The surface the binder had to cover runs across a helical region of the target and onto the neighbouring strand, with a mix of aliphatic and acidic side chains. The target is a metallopeptidase family protein from Actinomycetes, and the design was a 73-residue minibinder.

Target sequence: MDPGAVPLDVFEAMVVDALDSLPDWVLPVVSEIAVLVEDEQAESERRPGILLLGLYRGVPRTSHYGRAPGTLPDTITLYRLPIVEVCARLEDVPARVRTVLVHEVGHAMGMSESELRELGWA

Starting binder: MTIDELYRAIEELLEEVKGDPEGAETYREGMRRIREFRREGPPPAELRYRLAILRSQLMMFIRMMKRERRRRQ

A model of the two together, with the target as the first chain:
């Protein structure tokens, strides 16, 4: 789908809605993570043959005690253009945003890919 | 968002935080970080990244304040 069909401000509103839909037990983890929106992954960070829809950068909850003071917070980045592009219809974009978001939240919580699938977050 | 747009958005969010009785510490910390960014003058790409993080943190704080108020009512 044409990525221009979902402008940045509209996409960010979908991200806010997705965050508001998360269950209360997830909120402590998410409240310490910066959620960012970018149009696409930087060319220098792309891996051949791989297109990311979202990316968690940080130390998962199971390892947080080892972080140095003063480091940047963990981040989840959602990539707007790829997310819109993989949707067939405009009405599918909000659900895709939520799916990508919860997948990255799962990584922040230290979940494996199989655990994410069991929760319906993969 | 440009660096200028990010500063403007952050300043608007800080005014909203300042208006909440529970926002005083977050307001002071946000203002301190803005002054630091201006003083340090990091390269533009790094500055934009740090500003985007601060904007996200303020937006999250405001969401939590509004959610907490709804629970109390």
């Amino acid at each position: 789908m044409d990525p221009g069909a979902v402008p940045l401000d509209v996409f960010e509103a979908m991200v806010v809605d997705a965050l508001d839909s998360l269950p209360d037990w997830v909120l402590p983890v998410v409240s310490e993570i910066a959620v960012l929106v970018e149009d696409e992954q930087a060319e220098s960070e792309r891996r051949p043959g791989i297109l990311l829809l979202g990316l968690y950068r940080g130390v998962p909850r199971t390892s947080h005690y080892g972080r140095a003071p003063g480091t940047l917070p963990d981040t989840i980045t959602l990539y707007r253009l790829p997310i819109v592009e993989v949707c067939a219809r405009l009405e599918d974009v909000p659900a895709r945003v939520r799916t990508v978001l919860v997948h990255e939240v799962g990584h922040a919580m230290g979940m494996s890919e199989s655990e994410l699938r069991e929760l319906g977050w993969a | 968002m440009t660096i200028d747009e990010l500063y403007r958005a952050i300043e608007e969010l800080l005014e909203e935080v300042k208006g909440d009785p529970e926002g005083a510490e977050t307001y002071r910390e946000g203002m301190r970080r803005i002054r630091e960014f201006r003083r340090e003058g990091p390269p533009p790409a790094e500055l934009r990244y740090r500003l985007a993080i601060l904007r996200s943190q303020l937006m999250m704080f405001i969401r939590m304040m509004k959610r907490e108020r709804r629970r109390r009512q």

Every structure and outcome here was computed, and none was measured at the bench. Each round was compared with the parent, meaning the best design up to that point.

## Round 1: Y49F

Binder Y49, in helix 3, had no assignable contacts because the starting design could not be placed reliably on the target. The predicted interface with Y49F was likely worse than the parent's. The placement stayed uncertain, so contacts could not explain why.

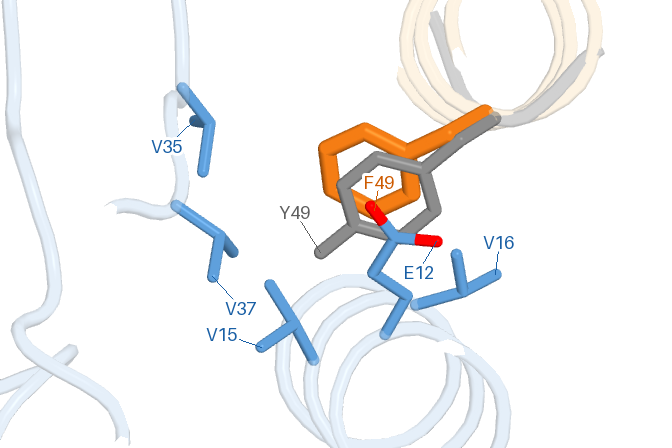
Y49F, with the old binder laid onto the new pose, shows the old side chain in gray, the new in orange, and target E12, V15, V16, V35 and V37 in blue. Only one of the repeated predictions is pictured each time, with dashes for its possible hydrogen bonds; the text counts only contacts that most of the models share.

## Round 2: S56L + M64I

Binder S56 and M64, also in helix 3, likewise had no known partners. The pair of changes was expected to lower affinity. Again there was no dependable pose to interpret, and the starting design remained the parent.

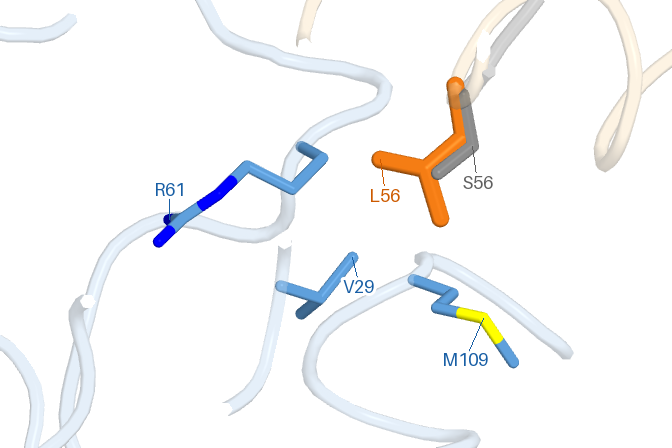
S56L near target V29, R61 and M109, with the old binder overlaid on the new pose.

## Round 3: R63I

Binder R63 was another helix 3 residue without defined contacts. Predicted affinity following R63I increased greatly, and the change was carried forward. The binder now docked convincingly, with I63 against target V16, L19 and D20. A compact hydrophobic side chain probably suited that valine and leucine better than a long, charged one.

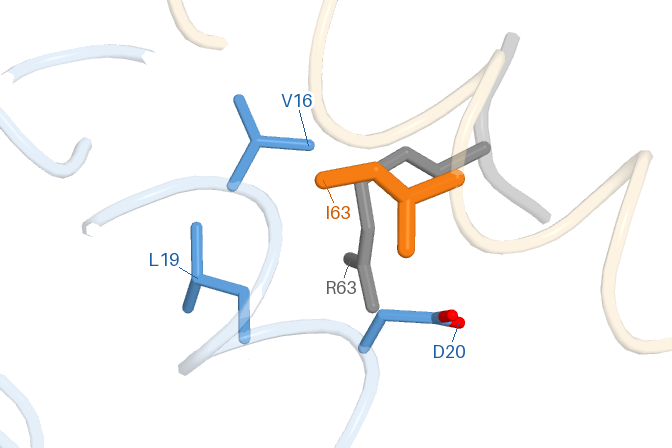
R63I beside target V16, L19 and D20.

## Round 4: R67I

One helical turn along, binder R67 formed salt bridges with target D20 and D24, hydrogen-bonded to the backbone of D20 and L22, and rested against D20 and L27. The modelled interface with R67I was likely far worse than the parent's. Reliable docking vanished, plausibly because isoleucine cannot make any of those polar interactions.

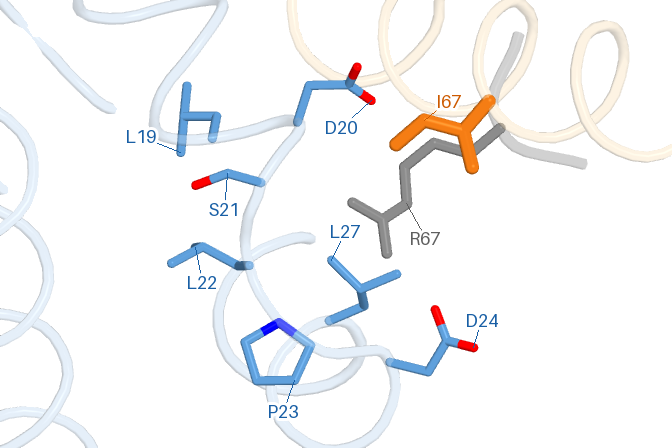
R67I laid onto the parent's pose, near target D20, L22, D24 and L27.

## Round 5: R55N

Binder R55, earlier in helix 3, made a salt bridge with target E12. R55N was expected to lower affinity sharply. N55 found no lasting partner, presumably being too short and lacking the charge. Elsewhere, binder M59 gained contact with target V16, while R67 lost its packing against target D20.

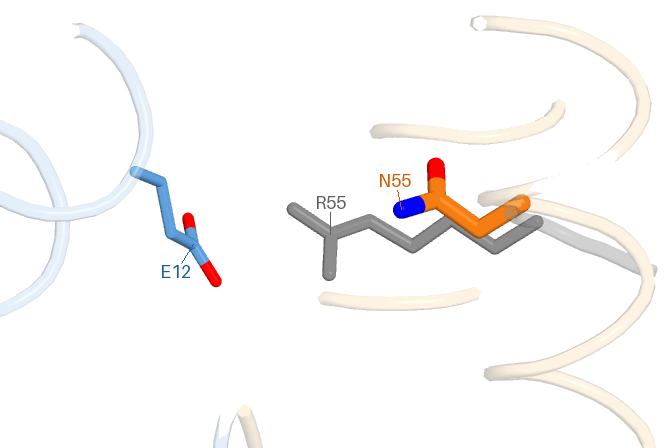
R55N beside target E12.

## Round 6: M60Y

Binder M60, midway along helix 3, lay against target L19 and V30. Computed affinity following M60Y decreased. Yet Y60 kept both contacts, added target L27 and S31, and hydrogen-bonded to the backbone of V30 and I33. Binder M1 also reached target L8, V37 and E38, while I53 lost target A34. The ring may have displaced the helix, but the contacts offered no clear explanation.

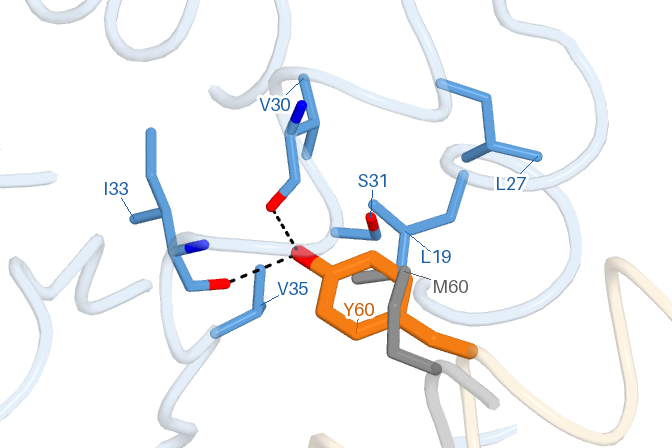
M60Y among target L19, L27, V30, S31 and I33.

## Round 7: A52S + R70E

In helix 3, binder A52 grazed target L36, and R70 formed a salt bridge with target D20. The predicted interface for the pair was likely much worse than the parent's. No trustworthy pose remained. Repulsion between E70 and target D20 was a reasonable suspect, although neither change was tested alone.

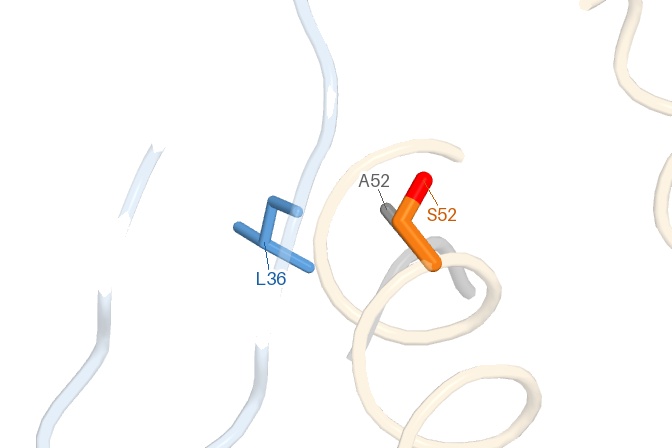
A52S beside target L36.

## Round 8: M64Y + R67Y

Binder M64 touched target S31, while R67 held its network around target D20, L22 and D24. Together the tyrosines were expected to cut affinity severely. The binder could no longer be placed with confidence. Losing the arginine may have been enough, but crowding at position 64 could also have contributed.

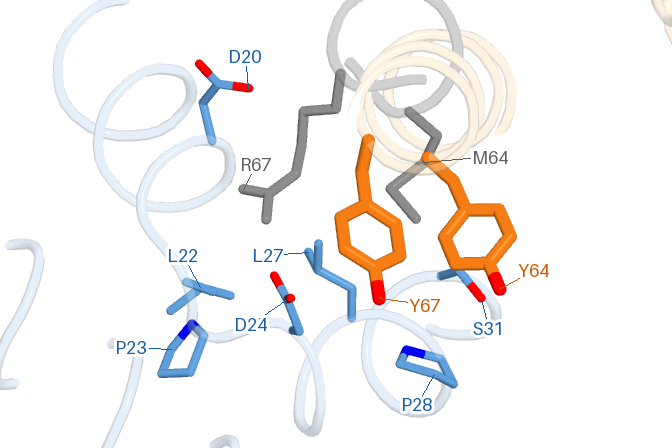
M64Y + R67Y near target D20, D24, L27 and S31.

## Round 9: R55V

This change again replaced the binder arginine paired with target E12. Predicted affinity following R55V fell steeply. Docking became uncertain, and as with asparagine, the likely cause was losing a positive charge long enough to reach the glutamate.

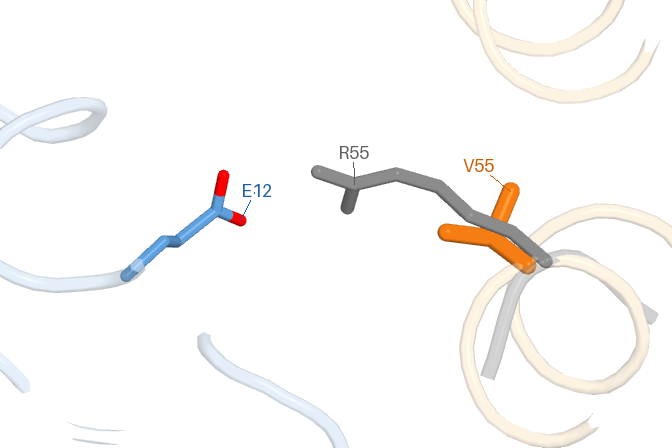
R55V overlaid on the parent's pose, beside target E12.

## Round 10: R67H + R71M

Binder R67 engaged target D20, L22, D24 and L27, whereas R71, near the end of helix 3, only brushed D24. The modelled interface for this pair was likely far worse than the parent's. H67 hydrogen-bonded to D24 and touched D24 and L27, while M71 stayed marginal. The salt bridges and backbone bonds from position 67 were gone, which may explain why binder I63 also lost target V16 and D20.

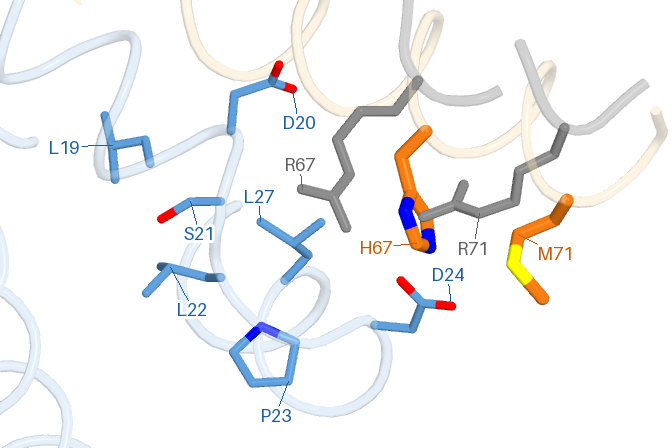
R67H + R71M near target D20, L22, D24 and L27.

## Round 11: S56L

Binder S56 faced the target strand, touching A34 and hydrogen-bonding to the V35 backbone. S56L was expected to weaken binding greatly. No reliable pose emerged, suggesting that leucine was too large for the gap between helix and strand.

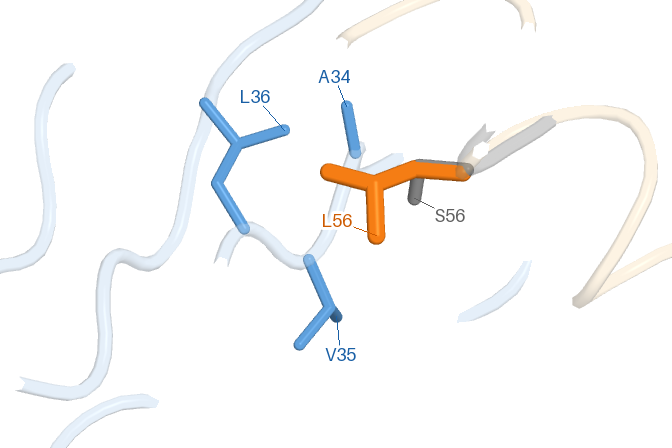
S56L laid onto the parent's pose, beside target A34, V35 and L36.

## Round 12: S56A

The same binder serine, with its contacts to target A34 and V35, became alanine. Predicted affinity increased, and S56A joined R63I in the parent. A56 still sat against A34, without the hydrogen bond. Taken with the leucine result, this suggested that small size mattered more than the hydroxyl, which is costly to strip of water.

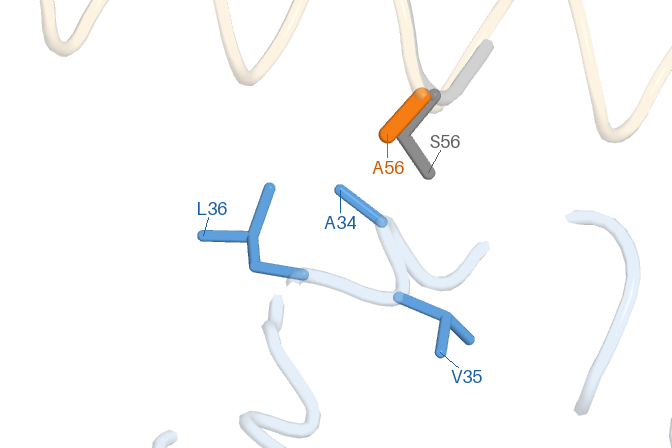
S56A beside target A34, V35 and L36.

## Round 13: R67D

In this parent, binder R67 kept its backbone bonds to target D20 and L22, its packing against D20 and L27, and its D24 salt bridge. The computed interface with R67D was likely much worse. The binder lost its defined position, probably because a short, negative side chain now faced two target aspartates.

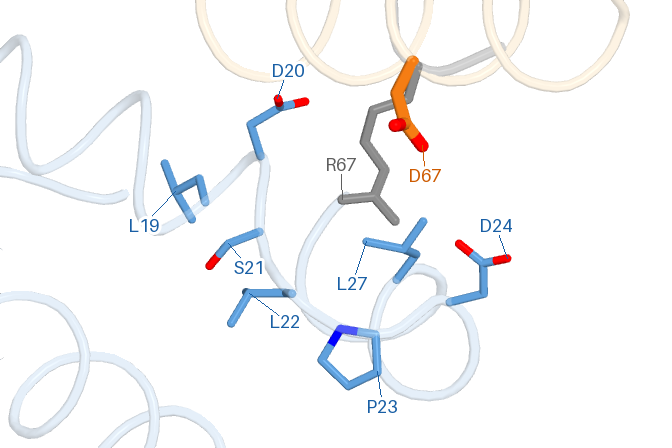
R67D overlaid on the parent's pose, near target D20, L22, D24 and L27.

## Round 14: M64I

Binder M64 now leaned on target L27. M64I was expected to leave affinity about intact, and the parent kept methionine. I64 touched target S31 instead, apparently trading one contact for another of similar value.

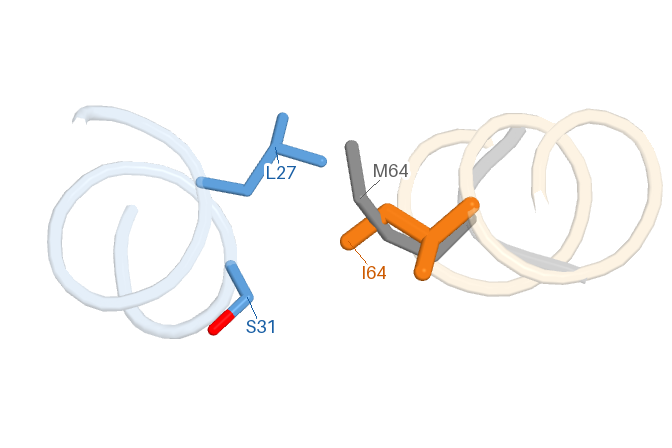
M64I beside target L27 and S31.

## Round 15: Y49H + A52M

Binder Y49 made glancing contact with target L36, L72 and T75, and A52 with L36 alone. Modelled affinity following the two changes rose, and both were kept. H49 skimmed only L36, while M52 lightly reached L36, V37 and E38. Extra coverage of the strand might have helped, but such faint contacts explained little, and neither change could be credited alone.

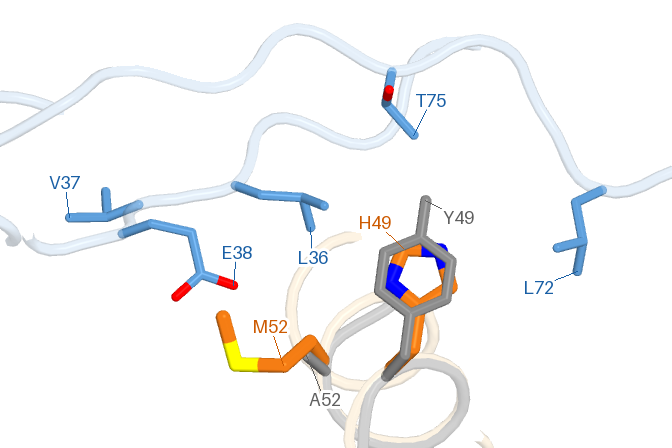
Y49H + A52M near target L36, V37, E38, L72 and T75.

## Round 16: G41N

Binder G41 sat in a loop with no consistent target contact. The predicted interface with G41N was likely about equal to the parent's, so glycine stayed. N41 found no partner either, which probably explained the tolerance. Elsewhere, binder R67 gained packing against target D20, and I53 lost it against target A34.

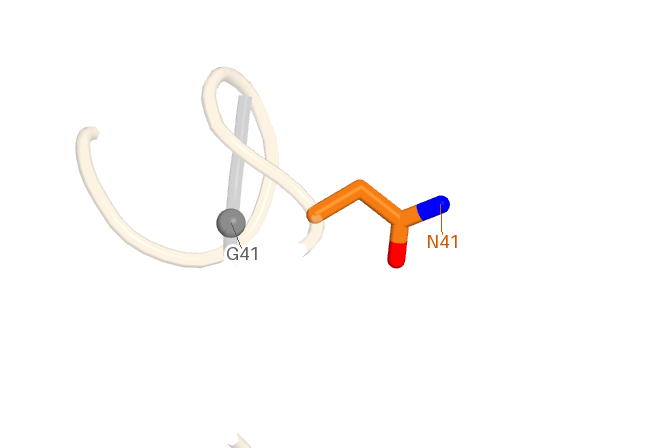
G41N, with no target residue close enough to draw.

## Round 17: R71K

Binder R71 had no persistent partner in this parent. R71K was expected to leave affinity essentially unchanged, and was not kept. K71 formed a salt bridge with target D24, and binder M64 picked up target S31. An ion pair at the helix end may be too exposed to add much.

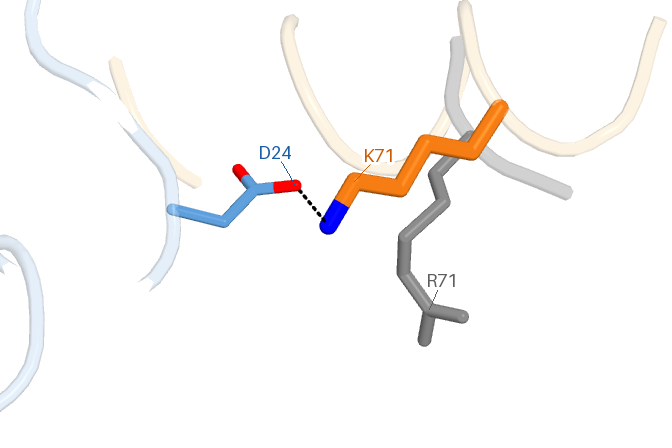
R71K beside target D24.

## Round 18: R67P

Binder R67 still bonded to the target backbone at D20 and L22, paired with D24 and touched L27. Predicted affinity following R67P dropped sharply. The pose became unreliable, likely because proline removed those interactions and perhaps also distorted the helix.

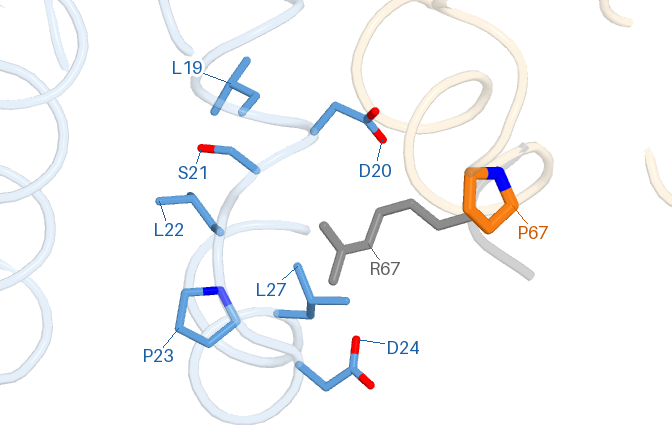
R67P laid onto the parent's pose, near target D20, L22, D24 and L27.

## What the predictions favored

The best design came from round 15 and carried Y49H + A52M + S56A + R63I. It had a confidently modelled interface and was predicted to be far better than the start.

Final binder: MTIDELYRAIEELLEEVKGDPEGAETYREGMRRIREFRREGPPPAELRHRLMILRAQLMMFIIMMKRERRRRQ

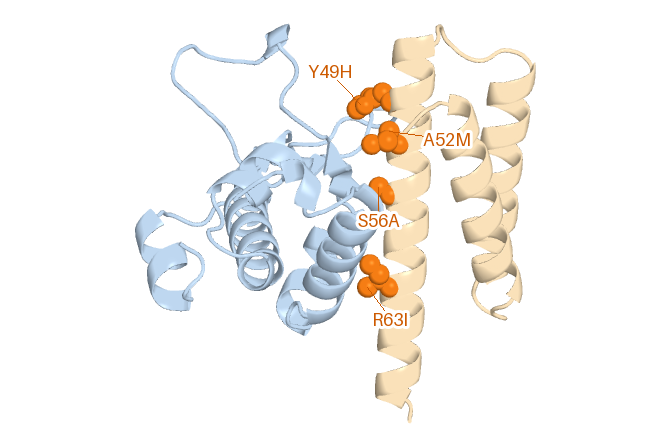
The whole final complex, with the target pale blue, the binder pale orange and the side chains changed from the start as orange spheres.

The predictions favored a single binder helix with a hydrophobic centre: isoleucine at 63 against target V16, L19 and D20, and methionine at 60 against L19, V30 and S31. Position 64 accepted methionine or isoleucine. Facing the strand, they preferred a small alanine at 56 against target A34, with binder I53 covering target A34 and P73.

Binder arginines flanked that centre and met the target's acids: R48 with E38, R55 with E12, R67 with D24, and R70 with D20. The evidence was strongest for R55 and for R67, which also bonded to the target backbone. R70 was changed only in a pair, and R48 never.

On these predictions, avoid replacing R55 or R67, putting acidic side chains opposite target D20 and D24, or adding bulk such as leucine at 56 or tyrosine at 60.